A protein surface that mixes phenylalanine rings with threonines, serines and aspartates poses a double problem for a binder. Covering nonpolar atoms is generally favorable, but polar groups covered along with them lose their water and need new hydrogen-bond partners. The surface in this case was formed by strands and loops of a collagen triple helix repeat-containing protein from Bacillota, and the design was a 66-residue minibinder.

The target sequence, possibly a single domain of the protein: MTSNSEDRAFLGPTGLTRTTGATGPTGPTGPTGPAGATGPAGATGPTGPTGPAGVLSGLQAQYITGTFQTMADGDAIPFNTVINSPSADLSLNVVNGEITIAAPGNYYVSWWIAVDGSTVAPTITFSLVLDGNPLSSASTPILSDQMSGSDLITVAAAPGVLTLINATGNDVFIGPTTVQANMVILQLAT

The starting binder: MRISLEPSVSSKGKRYVHIVIEDDDGNIIAKGLYDLNKKKIVRAQYFDENGRELTPEEVKEILKSL

Folding the sequences together gives this model.
Amino acid sequence: MTSNSEDRAFLGPTGLTRTTGATGPTGPTGPTGPAGATGPAGATGPTGPTGPAGVLSGLQAQYITGTFQTMADGDAIPFNTVINSPSADLSLNVVNGEITIAAPGNYYVSWWIAVDGSTVAPTITFSLVLDGNPLSSASTPILSDQMSGSDLITVAAAPGVLTLINATGNDVFIGPTTVQANMVILQLAT
Amino acid sequence: MRISLEPSVSSKGKRYVHIVIEDDDGNIIAKGLYDLNKKKIVRAQYFDENGRELTPEEVKEILKSL
């Protein structure tokens, strides 16, 4: 007894009922209607609600040492220099580079790092991390150059702690450039 | 020719010496990374006069000509 699933005997032509006129294949409908699936790009949404007029809100921090630095895997860039800090809801710990976000809300973050290679990794990866949770990662081939990333983040509950972490799996070196890393955080109106 | 040595230490105690070799015109011609814990070179890079990093094959060809 065999399964007869694939071995279905074909009925002979008498099993084929073919009627001329029953071919009912609908002729092809006329042209597919205009491509409606991608409508015109929706109008640029209205500019978001007018925020407080003329108020810049955020933090800019830099990492400046003047010497080669080694970031072990899992180390945070120890931002140590406040460039501008117009938000009362953002603060930098200049010893360890942790940024405290004291208000829930939406933030835009942009950063760059003057990397000087790694020991064995084929790529260098840094991640923004909120309360120990990686948000997104930026990767580049192993190189000695500036690498960068940016993120849109939502802080659901304050306080939140933001860091920029070596996620490469190996040591990453930071070259002795005049400014070695930079981070800008914009606090967006809600 | 100028040779510069600069140490660095990771948060996990890994110690390195960054080695930079410049020609008489100040061009970087080689960079080395010495791991002080393992006591060996763990990275060596060589560059042409335009600052392009040489491939391992190019380095091997230069070494054969010495």

All structures and effects on binding were computed, not measured. At each step, a script made one or more substitutions in the parent sequence, meaning the best design up to that point, and the variant was compared with that parent.

The first step was Y16E, on the binder's second strand. The tyrosine lay against target residues T70, T119, D171 and F173 and formed a hydrogen bond to D171. The variant was a far poorer predicted binder, and it could not be placed reliably on the target. Glutamate removed the aromatic ring and would have brought a negative charge toward the target's D171, so lost packing and repulsion probably both contributed.

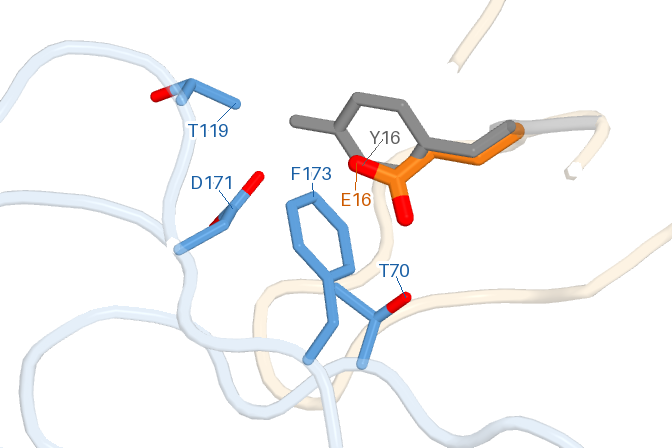
Y16E laid onto the parent's pose near target T70, T119, D171 and F173, with the old side chain in gray, the new one in orange and target residues in blue. Only one of the repeated predictions is pictured each time, with dashes for its possible hydrogen bonds; the text counts only contacts that most of the models share.

Further along that strand, V20Y replaced a valine that touched the target's F68. This substitution was expected to reduce affinity, and the modelling gave no trustworthy arrangement of the complex. Two aromatic rings can pack well together, but only with enough room and a suitable angle. Tyrosine may have been too bulky for the space the valine occupied.

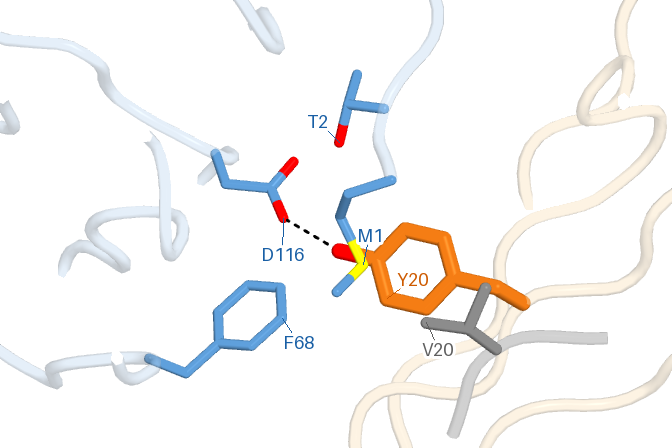
V20Y, shown with target residues M1, T2, F68 and D116.

S11H changed the loop between the binder's first two strands, where the serine formed a hydrogen bond with the target's D75. The predicted effect was negative, and the binder's position became uncertain. Histidine can also donate a hydrogen bond, but its ring holds the donor farther from the backbone, so it may have been unable to meet the carboxylate as serine did.

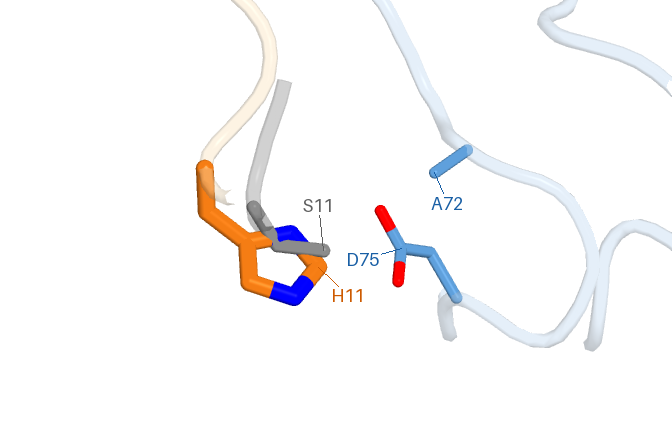
S11H, with A72 and D75 of the target.

Next came H18V, on the second strand, where the histidine rested against both F68 and F173 of the target. The variant was expected to be a much weaker binder. With no dependable model of the complex, the reason could only be inferred: a short, branched valine probably could not reproduce the fit of a flat ring against the two phenylalanines.

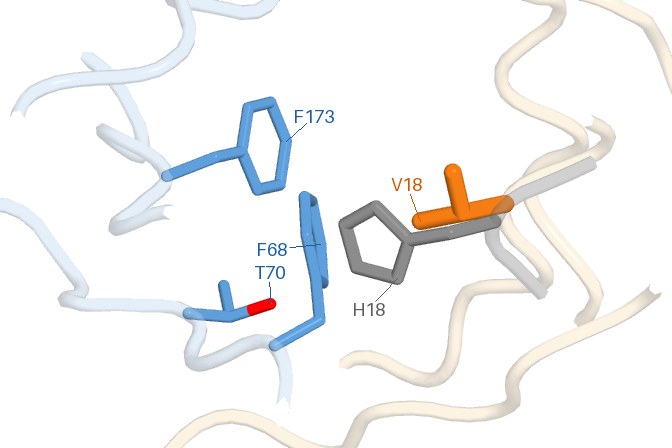
H18V beside target F68, T70 and F173.

P7E, still made in the starting sequence, replaced a first-strand proline that had no consistent contact with the target. The result was a better predicted binder and became the parent sequence. The glutamate made no consistent contact either, but its binder neighbor S8 now packed against the target's F68. Proline restricts the backbone and lacks an amide hydrogen, so replacing it may have allowed a more regular strand that presented the neighboring side chains better.

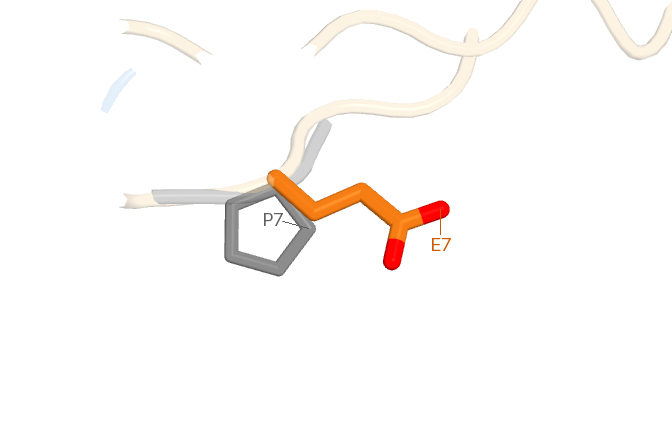
P7E, with no target residue close enough to be drawn.

On the fourth strand, R43S exchanged an arginine that, in this parent, made a salt bridge with the target's D116 and a hydrogen bond to its backbone. The substitution was expected to reduce affinity and was not kept. Serine had no lasting contact with the target, presumably because it was too short to replace either interaction.

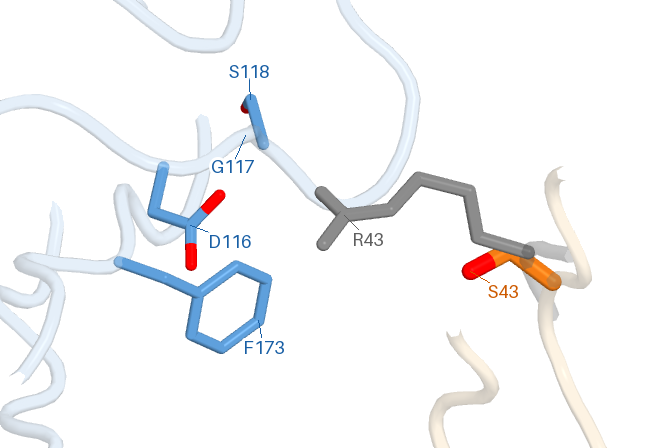
R43S, shown with target D116, G117, S118 and F173.

The following step combined E6Q+S8T+L33A+R43Y. On the first strand, E6 touched target T67 and F68 and hydrogen-bonded to the F68 backbone, while S8 touched target F68 and Q69 and hydrogen-bonded to T70. L33, on the third strand, met the target's F173, and R43 held the target's D116. Together the substitutions were expected to enhance affinity, and all four joined P7E in the parent sequence.

The binder's Q6, T8 and A33 kept the contacts of their predecessors. Y43 gave up the arginine's polar interactions and instead lay against target D116 and G117. Elsewhere, binder K31 gained a hydrogen bond to target S144, and binder V42 came to rest on target T119 and F173. A smaller residue at 33 and a broad ring at 43 may have let this side of the sheet settle closer, although no single substitution could be given the credit.

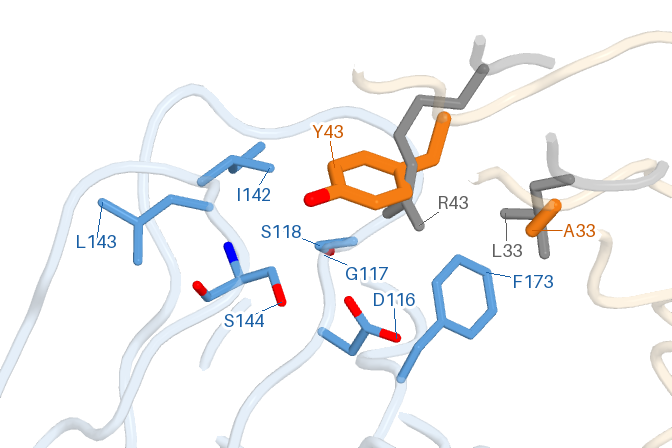
R43Y and L33A, with target residues including D116, G117, L143, S144 and F173.

G32I altered a third-strand glycine that did not regularly touch the target. Its predicted effect was positive, and it was carried forward. The isoleucine had no regular target contact either, so contacts did not explain the result. Glycine is flexible and generally a poor strand former, whereas isoleucine favors strands, so one possibility was a better-organized binder sheet.

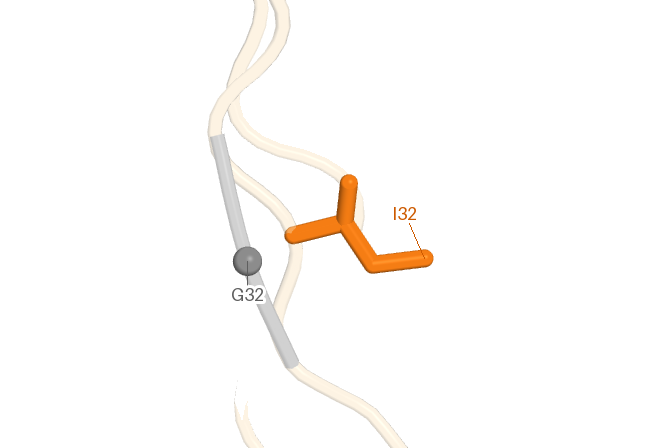
G32I, where no target residue lies near enough to appear.

S10E replaced a first-strand serine that sat against the target's T70. This variant was a poorer predicted binder. The glutamate touched more of the target, reaching A72 and D171 as well as T70, but that placed its negative charge near the carboxylate of D171. The binder's K12 also lost its hydrogen bond to the backbone of target D73. Repulsion and the lost bond probably outweighed the added packing.

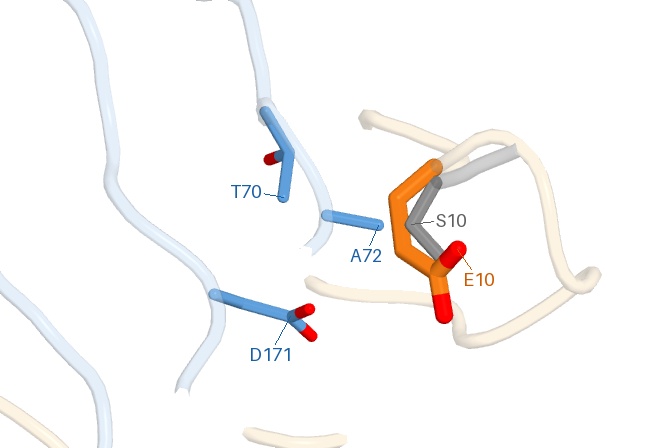
S10E near T70, A72 and D171 of the target.

With Y16W, a different aromatic residue took the place of the tyrosine that contacted target T70, T119 and F173 and hydrogen-bonded to D171. The substitution was expected to reduce affinity sharply. Yet tryptophan touched the same residues and also hydrogen-bonded to D171, so the contacts offered no explanation. Its larger ring and differently placed donor may have made those interactions with poorer geometry.

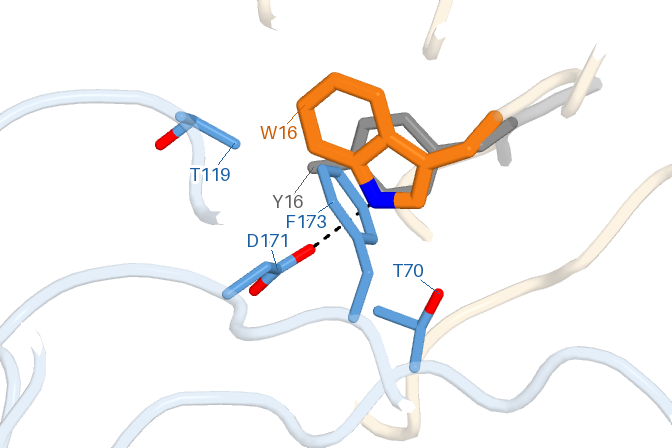
Y16W among target T70, T119, D171 and F173.

Another step brought together V20L+K31V+V42L+Y43F. In the parent sequence, V20 touched target F68, K31 formed a salt bridge with target D116, V42 met target T119 and F173, and Y43 covered target D116, G117 and L143. The predicted effect was strongly negative, and none of the four was retained.

The binder's L20 and L42 kept the valines' partners. V31 touched target F68 but could form no salt bridge, and F43 contacted target G117 and F173 while losing D116 and L143. Neither position engaged the target's aspartate any longer, which was a plausible cost. Crowding by the larger leucines could also have mattered, and this step could not separate the causes.

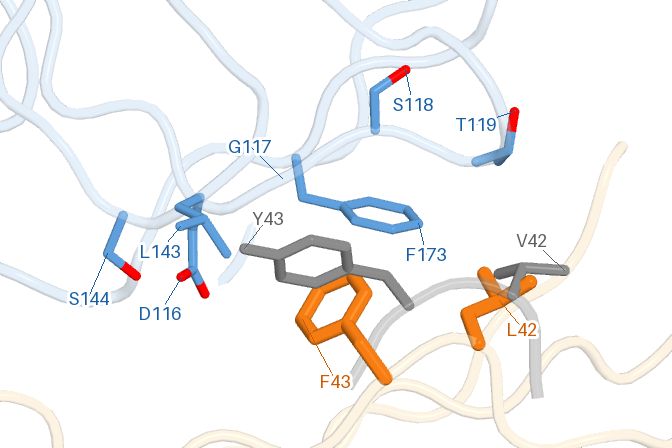
Y43F and V42L, with target residues including D116, G117, T119, L143 and F173.

Y43T then changed only the tyrosine that lay over target D116, G117 and L143. The variant was expected to be a weaker binder. Threonine lost those contacts and touched the target's F173 instead. Taken with the earlier serine, this suggested that a hydroxyl group was not enough at position 43, and that the side chain needed the length to reach the target's D116.

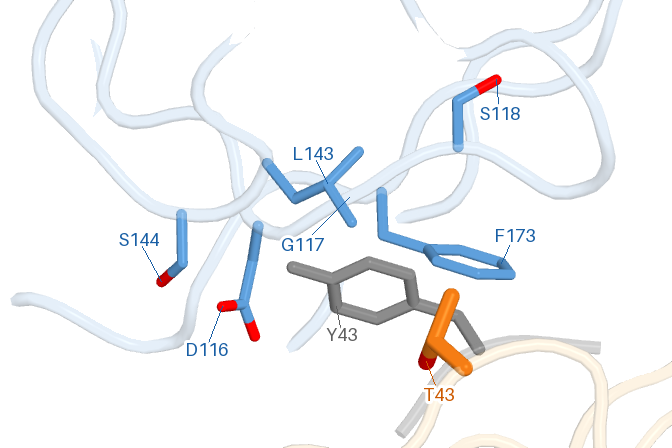
Y43T, shown with target D116, G117, S118, L143, S144 and F173.

H18L put leucine in place of the histidine that contacted the target's F68 and F173. It gave a much poorer predicted binder. Leucine kept F68 and reached target P176, but lost F173. The binder's V20 also came away from F68, and its T8 hydrogen-bonded to the backbone of target T70 rather than the side chain. Shape seemed to matter more here than hydrophobicity, with a changed fit disturbing the neighbors too.

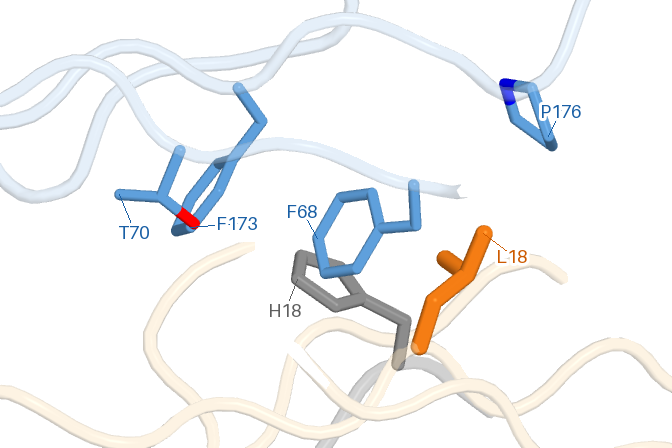
H18L with target F68, T70, F173 and P176.

At the same position, H18D swapped the ring that met both target phenylalanines for a carboxylate. Affinity was expected to fall steeply, and no reliable bound arrangement emerged. Aspartate offers little packing surface, and stripping water from its charge beside nonpolar rings would probably have been costly.

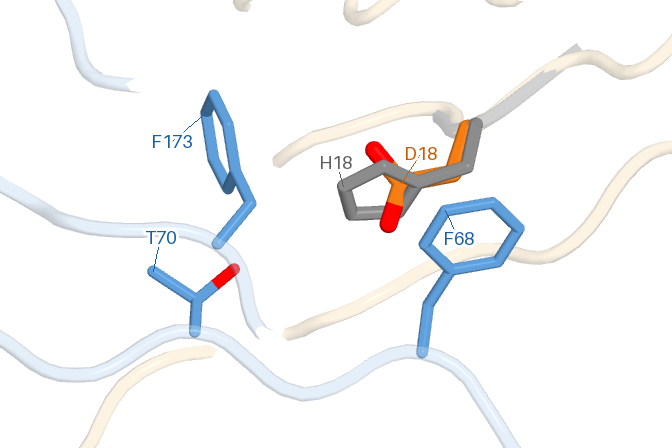
H18D laid onto the parent's pose, beside target F68, T70 and F173.

S11A removed the hydroxyl group through which the loop serine hydrogen-bonded to the target's D75. The variant was expected to be a far weaker binder. Alanine only grazed D75 and had no side-chain donor to offer it. Because the two residues differ by a single oxygen, the lost hydrogen bond was the likeliest cause, consistent with the histidine result.

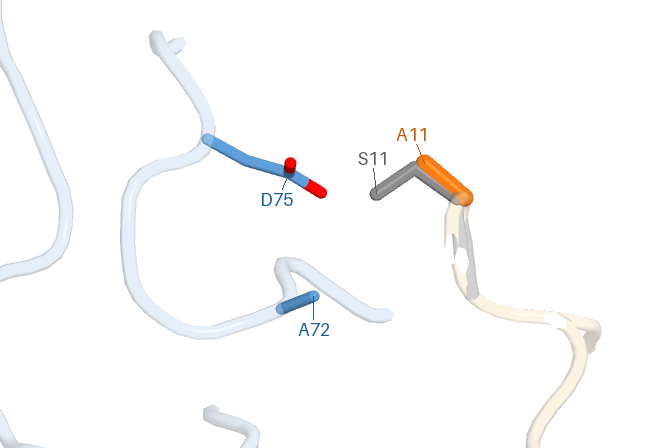
S11A next to target A72 and D75.

Y16N introduced a small amide where tyrosine packed against target T70, T119, D171 and F173 and hydrogen-bonded to D171. The predicted effect was negative and large. Asparagine retained only the contact with F173, apparently lacking the reach for the others. Alongside glutamate and tryptophan, it suggested that this position depended on tyrosine's particular combination of ring size and terminal hydroxyl.

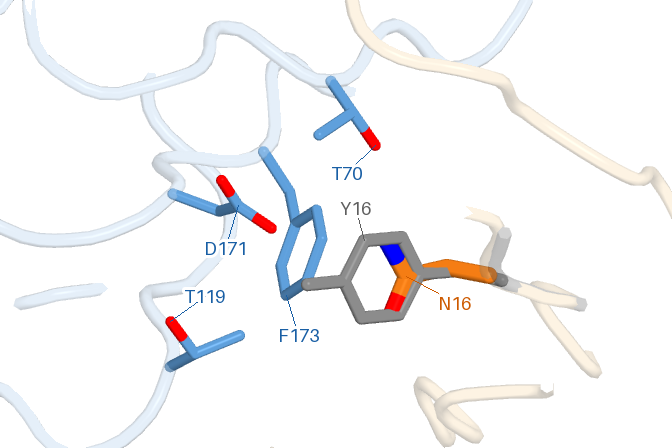
Y16N, shown with T70, T119, D171 and F173 of the target.

The best design overall was the parent sequence established by G32I, which carried E6Q+P7E+S8T+G32I+L33A+R43Y. It was a far better predicted binder than the starting design, and its interface was modelled with confidence.

Its sequence: MRISLQETVSSKGKRYVHIVIEDDDGNIIAKIAYDLNKKKIVYAQYFDENGRELTPEEVKEILKSL

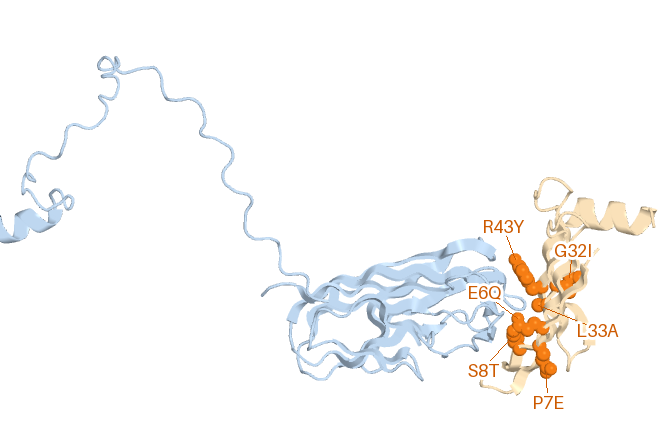
The whole final complex, with the target in pale blue, the binder in pale orange and the side chains that differ from the start as orange spheres.

For this target, the predictions favored a sheet that covered F68 and F173 while supplying partners for the surrounding aspartates. The clearest preferences in the binder were tyrosine at 16, packing against target F173 and hydrogen-bonding to D171; histidine at 18, touching both phenylalanines; and serine at 11, hydrogen-bonding to target D75. Position 43 favored a side chain long enough to reach target D116, with tyrosine in the best design, and compact residues suited positions 10 and 20. The binder's Q6, T8, K12, A33 and V42, the salt bridge from K31 to target D116, and a hydrogen bond from Q45 to target S144 completed the modelled interface, although none was tested alone. Away from direct contact, the predictions favored replacing the strand proline at 7 with glutamate and the strand glycine at 32 with isoleucine. They disfavored acidic side chains near the target's D171 or at binder position 18, aliphatic replacements for that histidine, larger rings at 16 or 20, short residues at 43, and loss of the hydroxyl at 11.